Student: A lone tryptophan sits in a helix at the site this nanobody is meant to cover. The target is a bacterial helix-turn-helix domain-containing protein.

Its sequence is: MAEHRNAIPNADSEKRSYSVAEAAEILGVSKRSIYKLCSANAFKTVRIGKKLRISRKSFDEWLDGDNNI

The starting nanobody is: EVQLVESGGGVVQPGGSLRLSCAASGFTFSRLPMYWYRQAAGIERELIASISYRGSAKYADSVKGRFTISRDNSENTMYLQMNSLRAEDTGLYYCVKFGILNLPPLDLEDFLHWGQGTLVTVSS

Folding the sequences together gives this model.
Amino acid sequence: MAEHRNAIPNADSEKRSYSVAEAAEILGVSKRSIYKLCSANAFKTVRIGKKLRISRKSFDEWLDGDNNI
Amino acid sequence: EVQLVESGGGVVQPGGSLRLSCAASGFTFSRLPMYWYRQAAGIERELIASISYRGSAKYADSVKGRFTISRDNSENTMYLQMNSLRAEDTGLYYCVKFGILNLPPLDLEDFLHWGQGTLVTVSS
Repeated sequence: MAEHRNAIPNADSEKRSYSVAEAAEILGVSKRSIYKLCSANAFKTVRIGKKLRISRKSFDEWLDGDNNI
Repeated sequence: EVQLVESGGGVVQPGGSLRLSCAASGFTFSRLPMYWYRQAAGIERELIASISYRGSAKYADSVKGRFTISRDNSENTMYLQMNSLRAEDTGLYYCVKFGILNLPPLDLEDFLHWGQGTLVTVSS
């Protein structure tokens, strides 16, 4: 399938979310632990097909939350 | 494997200063908030300072104005500059990559990593 002329960059969707593997690497935890956080609604997620995607904005805000002090 | 190694503790007189360091590995240090806790004998651990990945710092009232948290992302190292030390600042100081208050009620062992601590003793 041909793309539009001056193909639209695909980076915006990838820059708006993390994969479970990416989040696990950032936090230094297992993927299992990331799934536990998702189930506890620590940050926003969406399912795209069979893949779980994590909102970058929500994840970063959760990491910087004022409730730490 | 996550590792957090504190250093810089020692014995100082009241009014003195110390600088603590925390060397970190096993996670993306530049993307995580970092925390200092302390524990005096016979009392619960106290969260005393936090620093966001962007360098924004917050302090417990007990140390505000005397302690300064900072980070060097190129060295994967966090610091605590402690000035105007008092006897009540005596305790074991821990570097933590997550504050315990930010985690939902989960099996915490995969998230929480504490160093062995570095001892600060303020005595005349």

How do the two meet?

Tutor: Every structure and binding effect here comes from computation, not measurement. Numbering is sequential along each chain, with no antibody scheme. That tryptophan, W62, belongs to a nonpolar target surface with I26, L27 and L63, which the binder covers using T28, R31, L32 and P33 in CDR1 and F98 in CDR3. R31 also forms a salt bridge with target D60. Further along CDR3, the binder meets the target stretch from V29 to A40.

Student: Round 1 makes the substitution D110Y in the binder's CDR3. What happens?

Tutor: It is predicted to bind worse. The aspartate rests against target V29 and hydrogen-bonds to S30, S33 and the S30 backbone. The variant cannot be placed reliably, but a bulky ring is probably a poor replacement for a compact carboxylate among those donors. The start remains the working design.

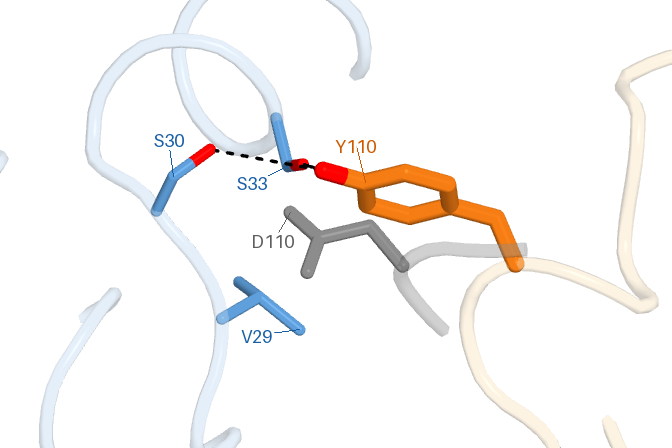
D110Y beside target V29, S30 and S33, with the old side chain gray, the new one orange and target residues blue. The close-ups each come from a single predicted structure, whose polar contacts are dashed; the description keeps to bonds found in a majority of the models.

Student: Round 2 combines S50F in CDR2 with L106D in CDR3.

Tutor: The pair comes out behind in the prediction and is dropped. S50 only grazes target I69, while L106 lies against target K36 and L37. With no trustworthy pose for the variant, the added bulk and the added charge are both possible causes.

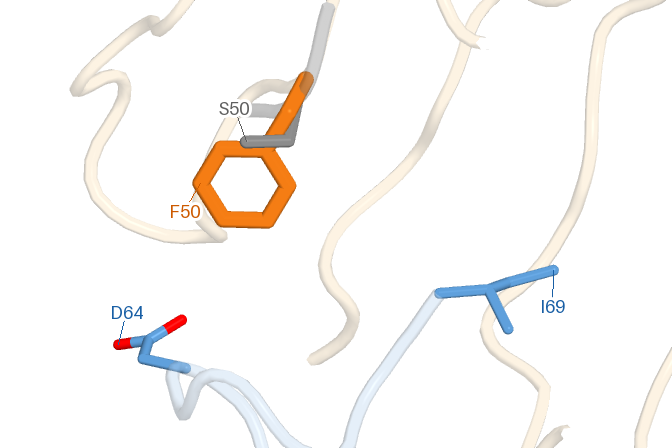
S50F with target D64 and I69.

Student: What about G99L, in CDR3, in round 3?

Tutor: It is predicted to bind better and enters the working design. Glycine has no lasting contact, whereas leucine packs against target L27, plausibly burying more nonpolar surface. The binder also shifts: R31 gains target L63, while binder L47, F98 and P104 lose their packing on target I69, W62 and L37, respectively. The benefit may therefore involve the whole rearrangement.

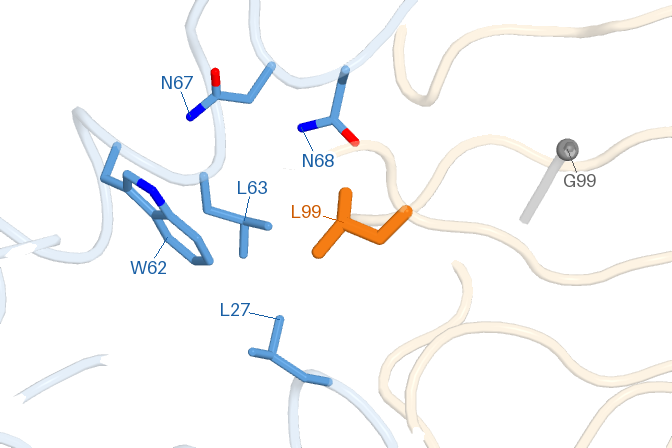
G99L, with the old binder laid onto the new pose, near target L27, W62, L63, N67 and N68.

Student: Round 4 pairs R31Y in CDR1 with L103G in CDR3.

Tutor: That is expected to hurt badly, so neither stays. Tyrosine keeps arginine's hydrogen bond to target Y18 and its packing on I26 and L63, but cannot form the D60 salt bridge. Glycine gives up L103's contact with target A40's neighbor in the site, A42. Either loss could matter, and new packing elsewhere on target A40 and S30 does not compensate.

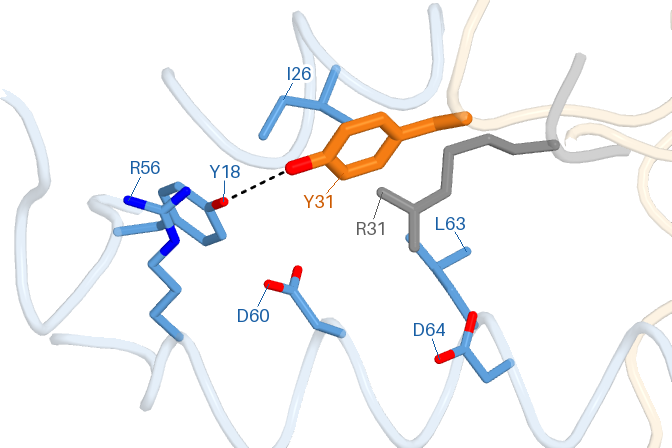
R31Y among target Y18, I26, R56, D60, L63 and D64.

Student: Round 5 changes just one CDR1 residue, L32S.

Tutor: It is predicted to bind far worse and is discarded. Leucine sits against target L27, and with serine no dependable arrangement emerges. A small polar group presumably cannot cover that greasy side chain.

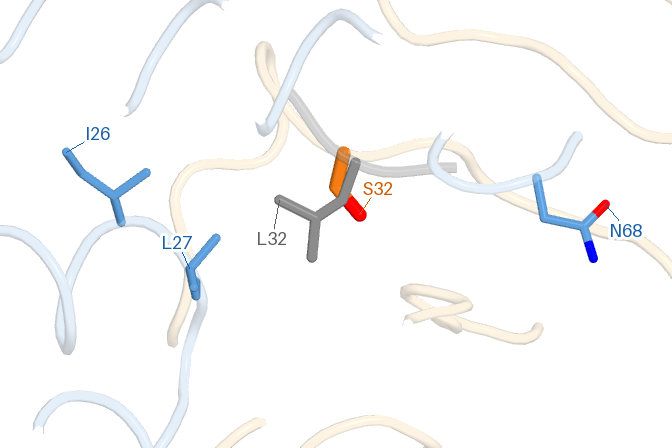
L32S near target I26, L27 and N68.

Student: And L32A at the same position, in round 6?

Tutor: Alanine also comes out far behind in the prediction. It loses the packing on target L27 and finds no other stable contact. Since alanine is nonpolar, serine's hydroxyl is unlikely to be the whole problem. The position seems to need leucine's reach, and leucine stays.

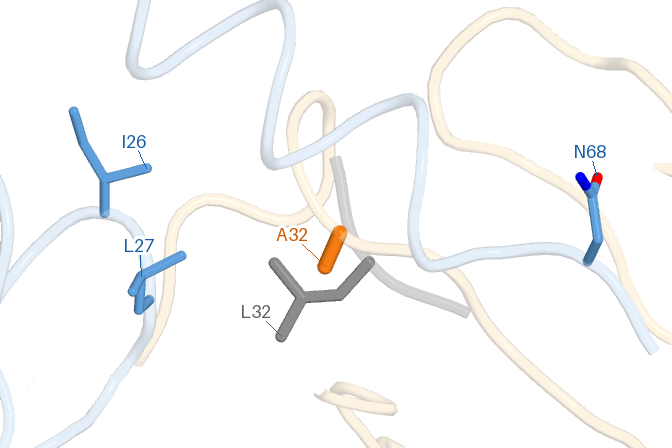
L32A near target I26, L27 and N68.

Student: Round 7 moves next door, to P33N.

Tutor: This is predicted to be advantageous, and the working design now carries G99L and P33N. Proline merely brushes target N68, and asparagine has no persistent partner, so the contacts do not explain the gain.

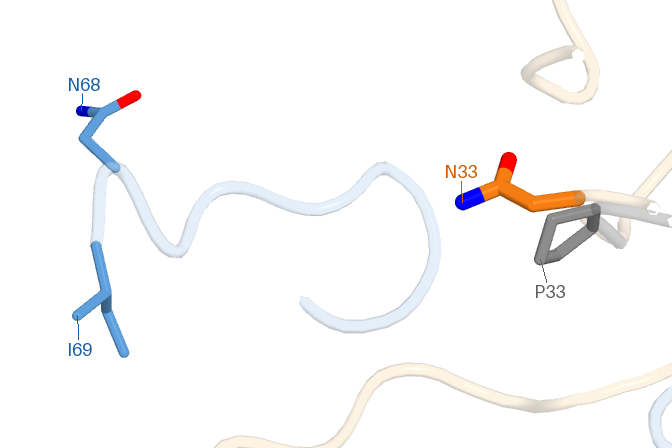
P33N with target N68 and I69.

Student: How do R31L and L103E fare in round 8?

Tutor: Together they are predicted to destabilize the complex greatly, and are not kept. R31 engages target Y18, I26, D60 and L63, while L103 has no regular contact in this working design. Leucine cannot supply arginine's polar bonds, which makes R31L a suspect, but the variant's pose is uncertain and the new glutamate could contribute.

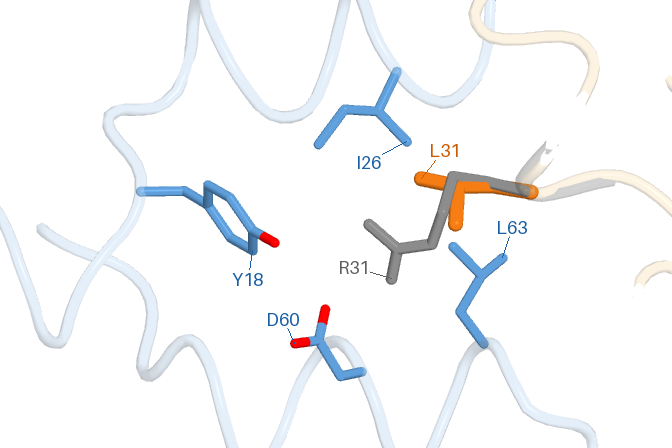
R31L, with the variant laid onto the earlier design's pose, beside target Y18, I26, D60 and L63.

Student: Round 9 brings F27I in CDR1 and L106G in CDR3.

Tutor: The variant is predicted to bind much worse and is set aside. Binder F27 skims the target from E25 to G28, and L106 leans on target K36. No convincing pose shows what replaces these contacts. Removing the ring might disturb CDR1, and glycine might loosen CDR3, but the effects cannot be separated.

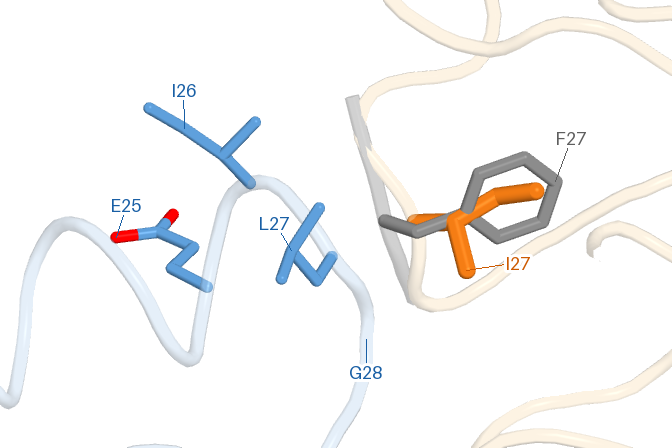
F27I alongside target E25, I26, L27 and G28.

Student: Round 10 restores proline with N33P and adds Y53S in CDR2.

Tutor: This comes out ahead in the prediction and becomes the working design. Tyrosine packs against and hydrogen-bonds to target D64; serine bonds to target N67 instead, which the proline also lightly touches. Binder R31 trades its hydrogen bond to target Y18 for a salt bridge with D64, and binder L99 gains target L63. Perhaps the smaller serine frees D64 for arginine. The new design differs from that of round 3 only by Y53S, which suggests serine is useful, though it says nothing in favor of restoring proline.

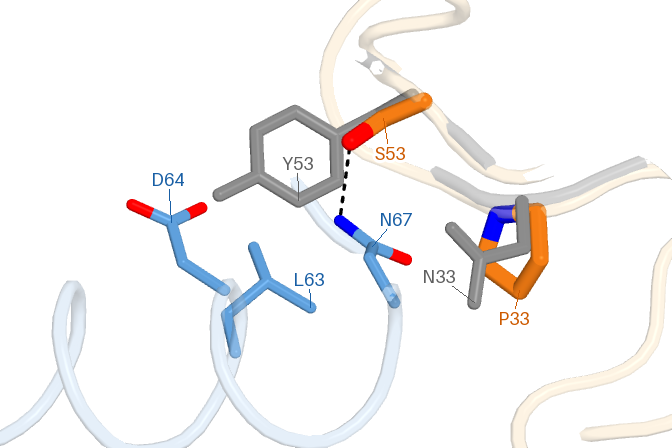
Y53S and N33P with target L63, D64 and N67.

Student: What does L106V in CDR3 do in round 11?

Tutor: It is predicted to be tolerated, with no real gain, so leucine stays. Neither side chain holds a target contact in this pose. Elsewhere, binder R31, P33 and S53 pick up target N68, while binder L32 loses target L63.

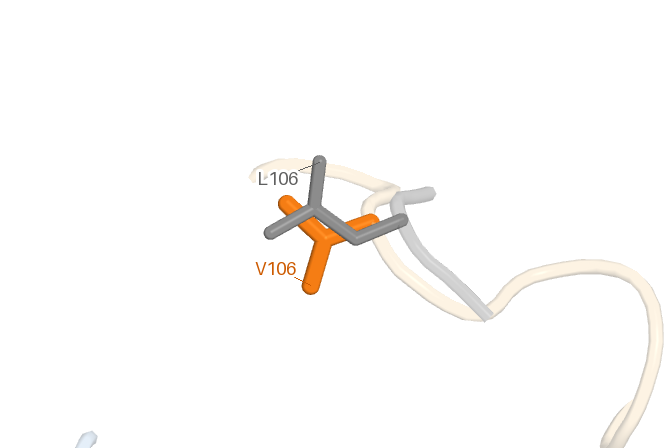
L106V, with no target residue close enough to be drawn.

Student: Round 12 has two CDR1 substitutions, T28I and L32G.

Tutor: They are predicted to be severely damaging and are left out. Isoleucine preserves threonine's packing on target I26, along with a backbone-to-backbone hydrogen bond that needs no particular side chain. Glycine loses leucine's packing on target L27 and L63, only grazing L63 and D64. Binder L99 loses L63 too, although contacts appear with target D64, N68 and I69. Rounds 5 and 6 point toward L32G, without clearing T28I.

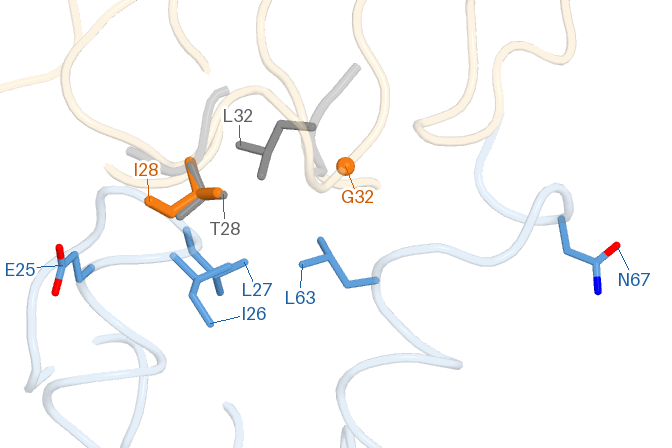
T28I and L32G near target E25, I26, L27, L63 and N67.

Student: Round 13 puts I100V and L106V together in CDR3.

Tutor: Predicted binding is about the same, and the working design stands. I100 only brushes target D66, and neither valine settles against the target. Binder L32 again loses target L63, apparently at little cost.

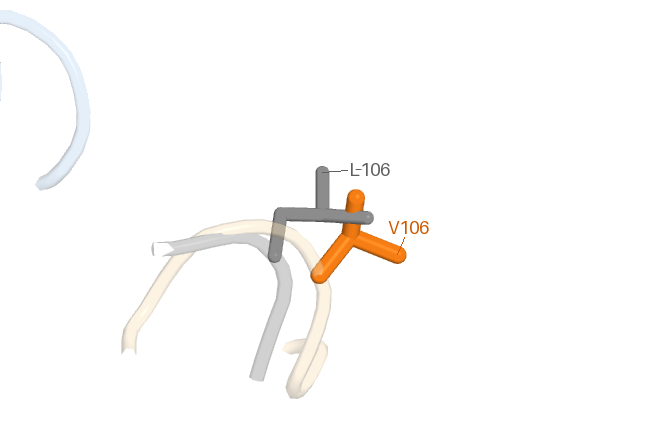
L106V, with no target residue within drawing distance.

Student: And I100V alone, in round 14?

Tutor: It comes out level in the prediction and is not adopted. A glancing contact with target D66 becomes one with N67, and binder S52 gains target I69. Trimming a carbon probably matters little so near the edge of the interface.

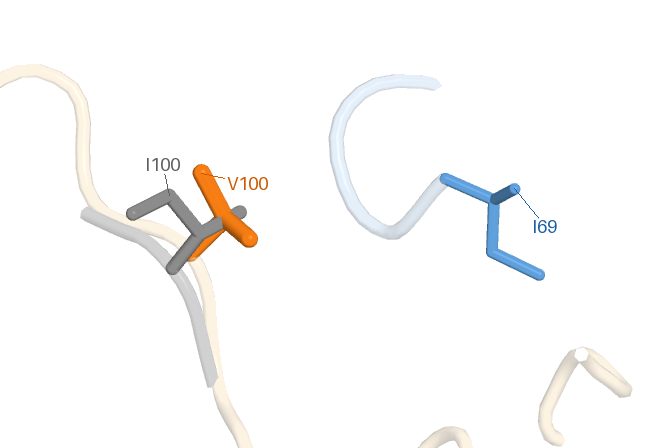
I100V with target I69.

Student: Round 15 tries I100L there.

Tutor: That is expected neither to help nor to hurt, so isoleucine remains. Leucine also just skims target N67. Binder P33 and S53 gain target N68, while L99 loses target L27. Position 100 seems indifferent among these similar aliphatic side chains.

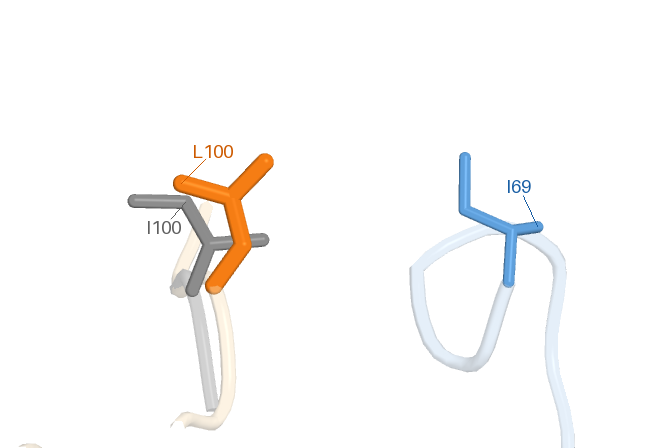
I100L with target I69.

Student: Round 16 returns to CDR1 with R31L by itself.

Tutor: It is predicted to bind far worse, and arginine is retained. Arginine packs on target I26 and L63, forms salt bridges with D60 and D64, and makes a backbone hydrogen bond to N67. Leucine hardly reaches I26 and L63. Binder R54 takes up a bridge to target D64, without rescuing the result. Arginine's advantage likely lies in combining a long nonpolar stem with a positive tip.

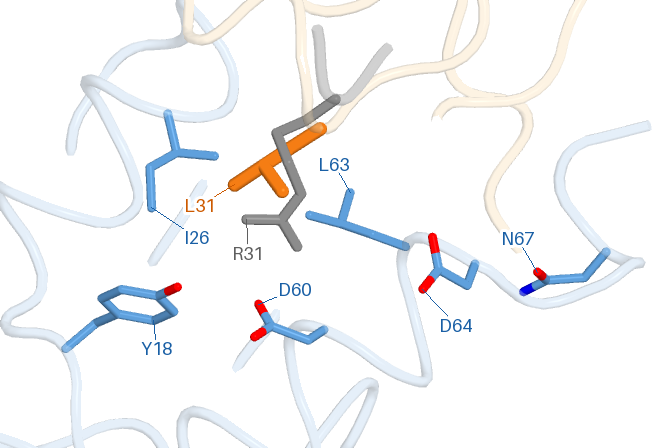
R31L among target Y18, I26, D60, L63, D64 and N67.

Student: What comes of D110V in CDR3, in round 17?

Tutor: It is predicted to destabilize the complex strongly and is rejected. Valine loses the packing on target V29 and the hydrogen bonds to S30 and S33. The binder shifts, gaining contacts with target Y18 and K36, but L99 leaves target L63 and F111 leaves target L37. With both tyrosine and valine falling behind, the position appears to need a compact hydrogen-bond acceptor.

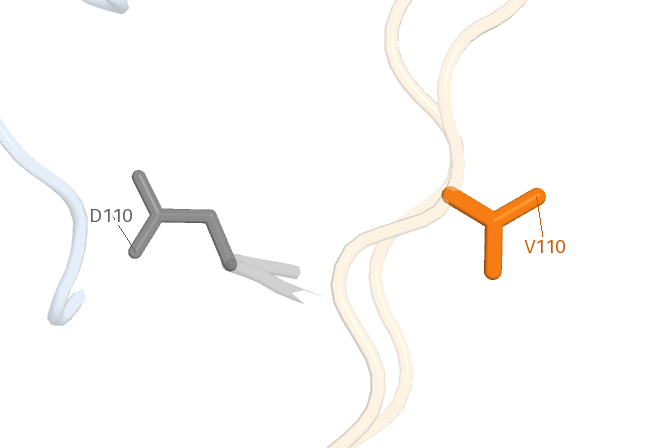
D110V, with the old binder laid onto the new pose and no target residue close enough to be drawn.

Student: Round 18 combines F27Y and R31Y in CDR1.

Tutor: This is expected to hurt, leaving the working design unchanged. Binder Y27 skims the same target stretch as phenylalanine. Y31 packs on target I26 and L63 and hydrogen-bonds to Y18, but lacks the bridges to D60 and D64. Binder R54 bridges to D64 instead, and L32 loses target L63. The missing charge fits the other results at position 31, though F27Y is not tested alone.

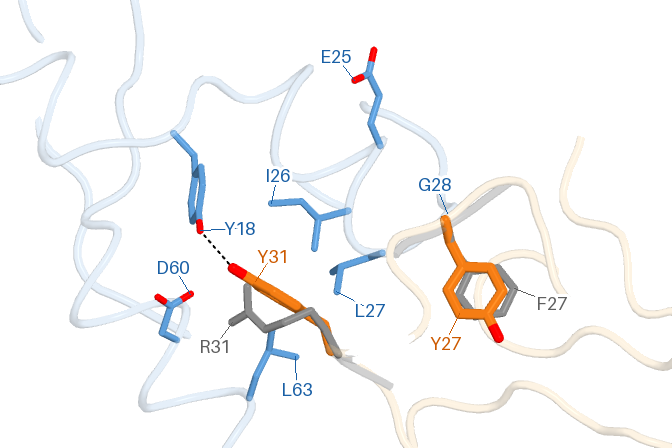
R31Y and F27Y with target Y18, E25, I26, L27, G28, D60 and L63.

Student: Which design is best overall?

Tutor: The one from round 10, which carries G99L and Y53S, with position 33 back to proline. It is predicted to bind far better than the start, with moderate confidence in the modelled interface.

Its sequence is: EVQLVESGGGVVQPGGSLRLSCAASGFTFSRLPMYWYRQAAGIERELIASISSRGSAKYADSVKGRFTISRDNSENTMYLQMNSLRAEDTGLYYCVKFLILNLPPLDLEDFLHWGQGTLVTVSS

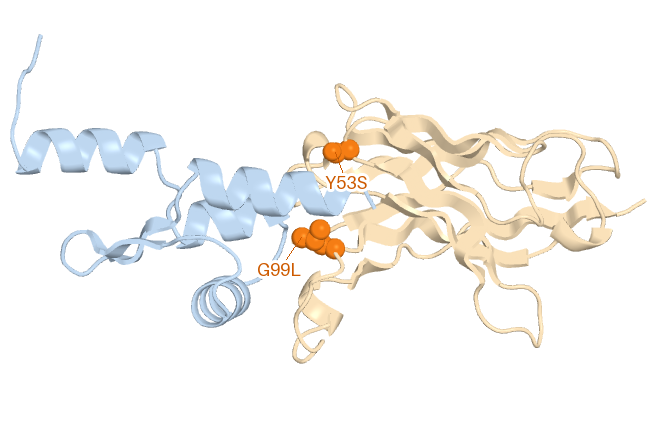
The whole final complex, with the target pale blue, the binder pale orange and the side chains changed by Y53S and G99L as orange spheres.

Student: So what does this target want from a binder?

Tutor: The predictions favor nonpolar cover for target L27, W62 and L63, supplied by leucines at binder positions 32 and 99, with polar anchors on either side. One anchor is arginine at 31, lying across target I26 and L63 to reach D60 and D64. The other is aspartate at 110, bonding to target S30 and S33. A small serine at binder position 53, facing target N67, is preferred to tyrosine. The binder's T28 backbone, K97 and F111 also make contacts in both the starting and final models, though no round isolates their worth.

Binder positions 100 and 106 accept the conservative aliphatic swaps tried, while variants with aspartate or glycine at 106 fall behind, each alongside a second substitution. Above all, the predictions argue against shrinking L32, replacing R31 with a neutral side chain, or exchanging the D110 carboxylate for an aromatic or nonpolar group.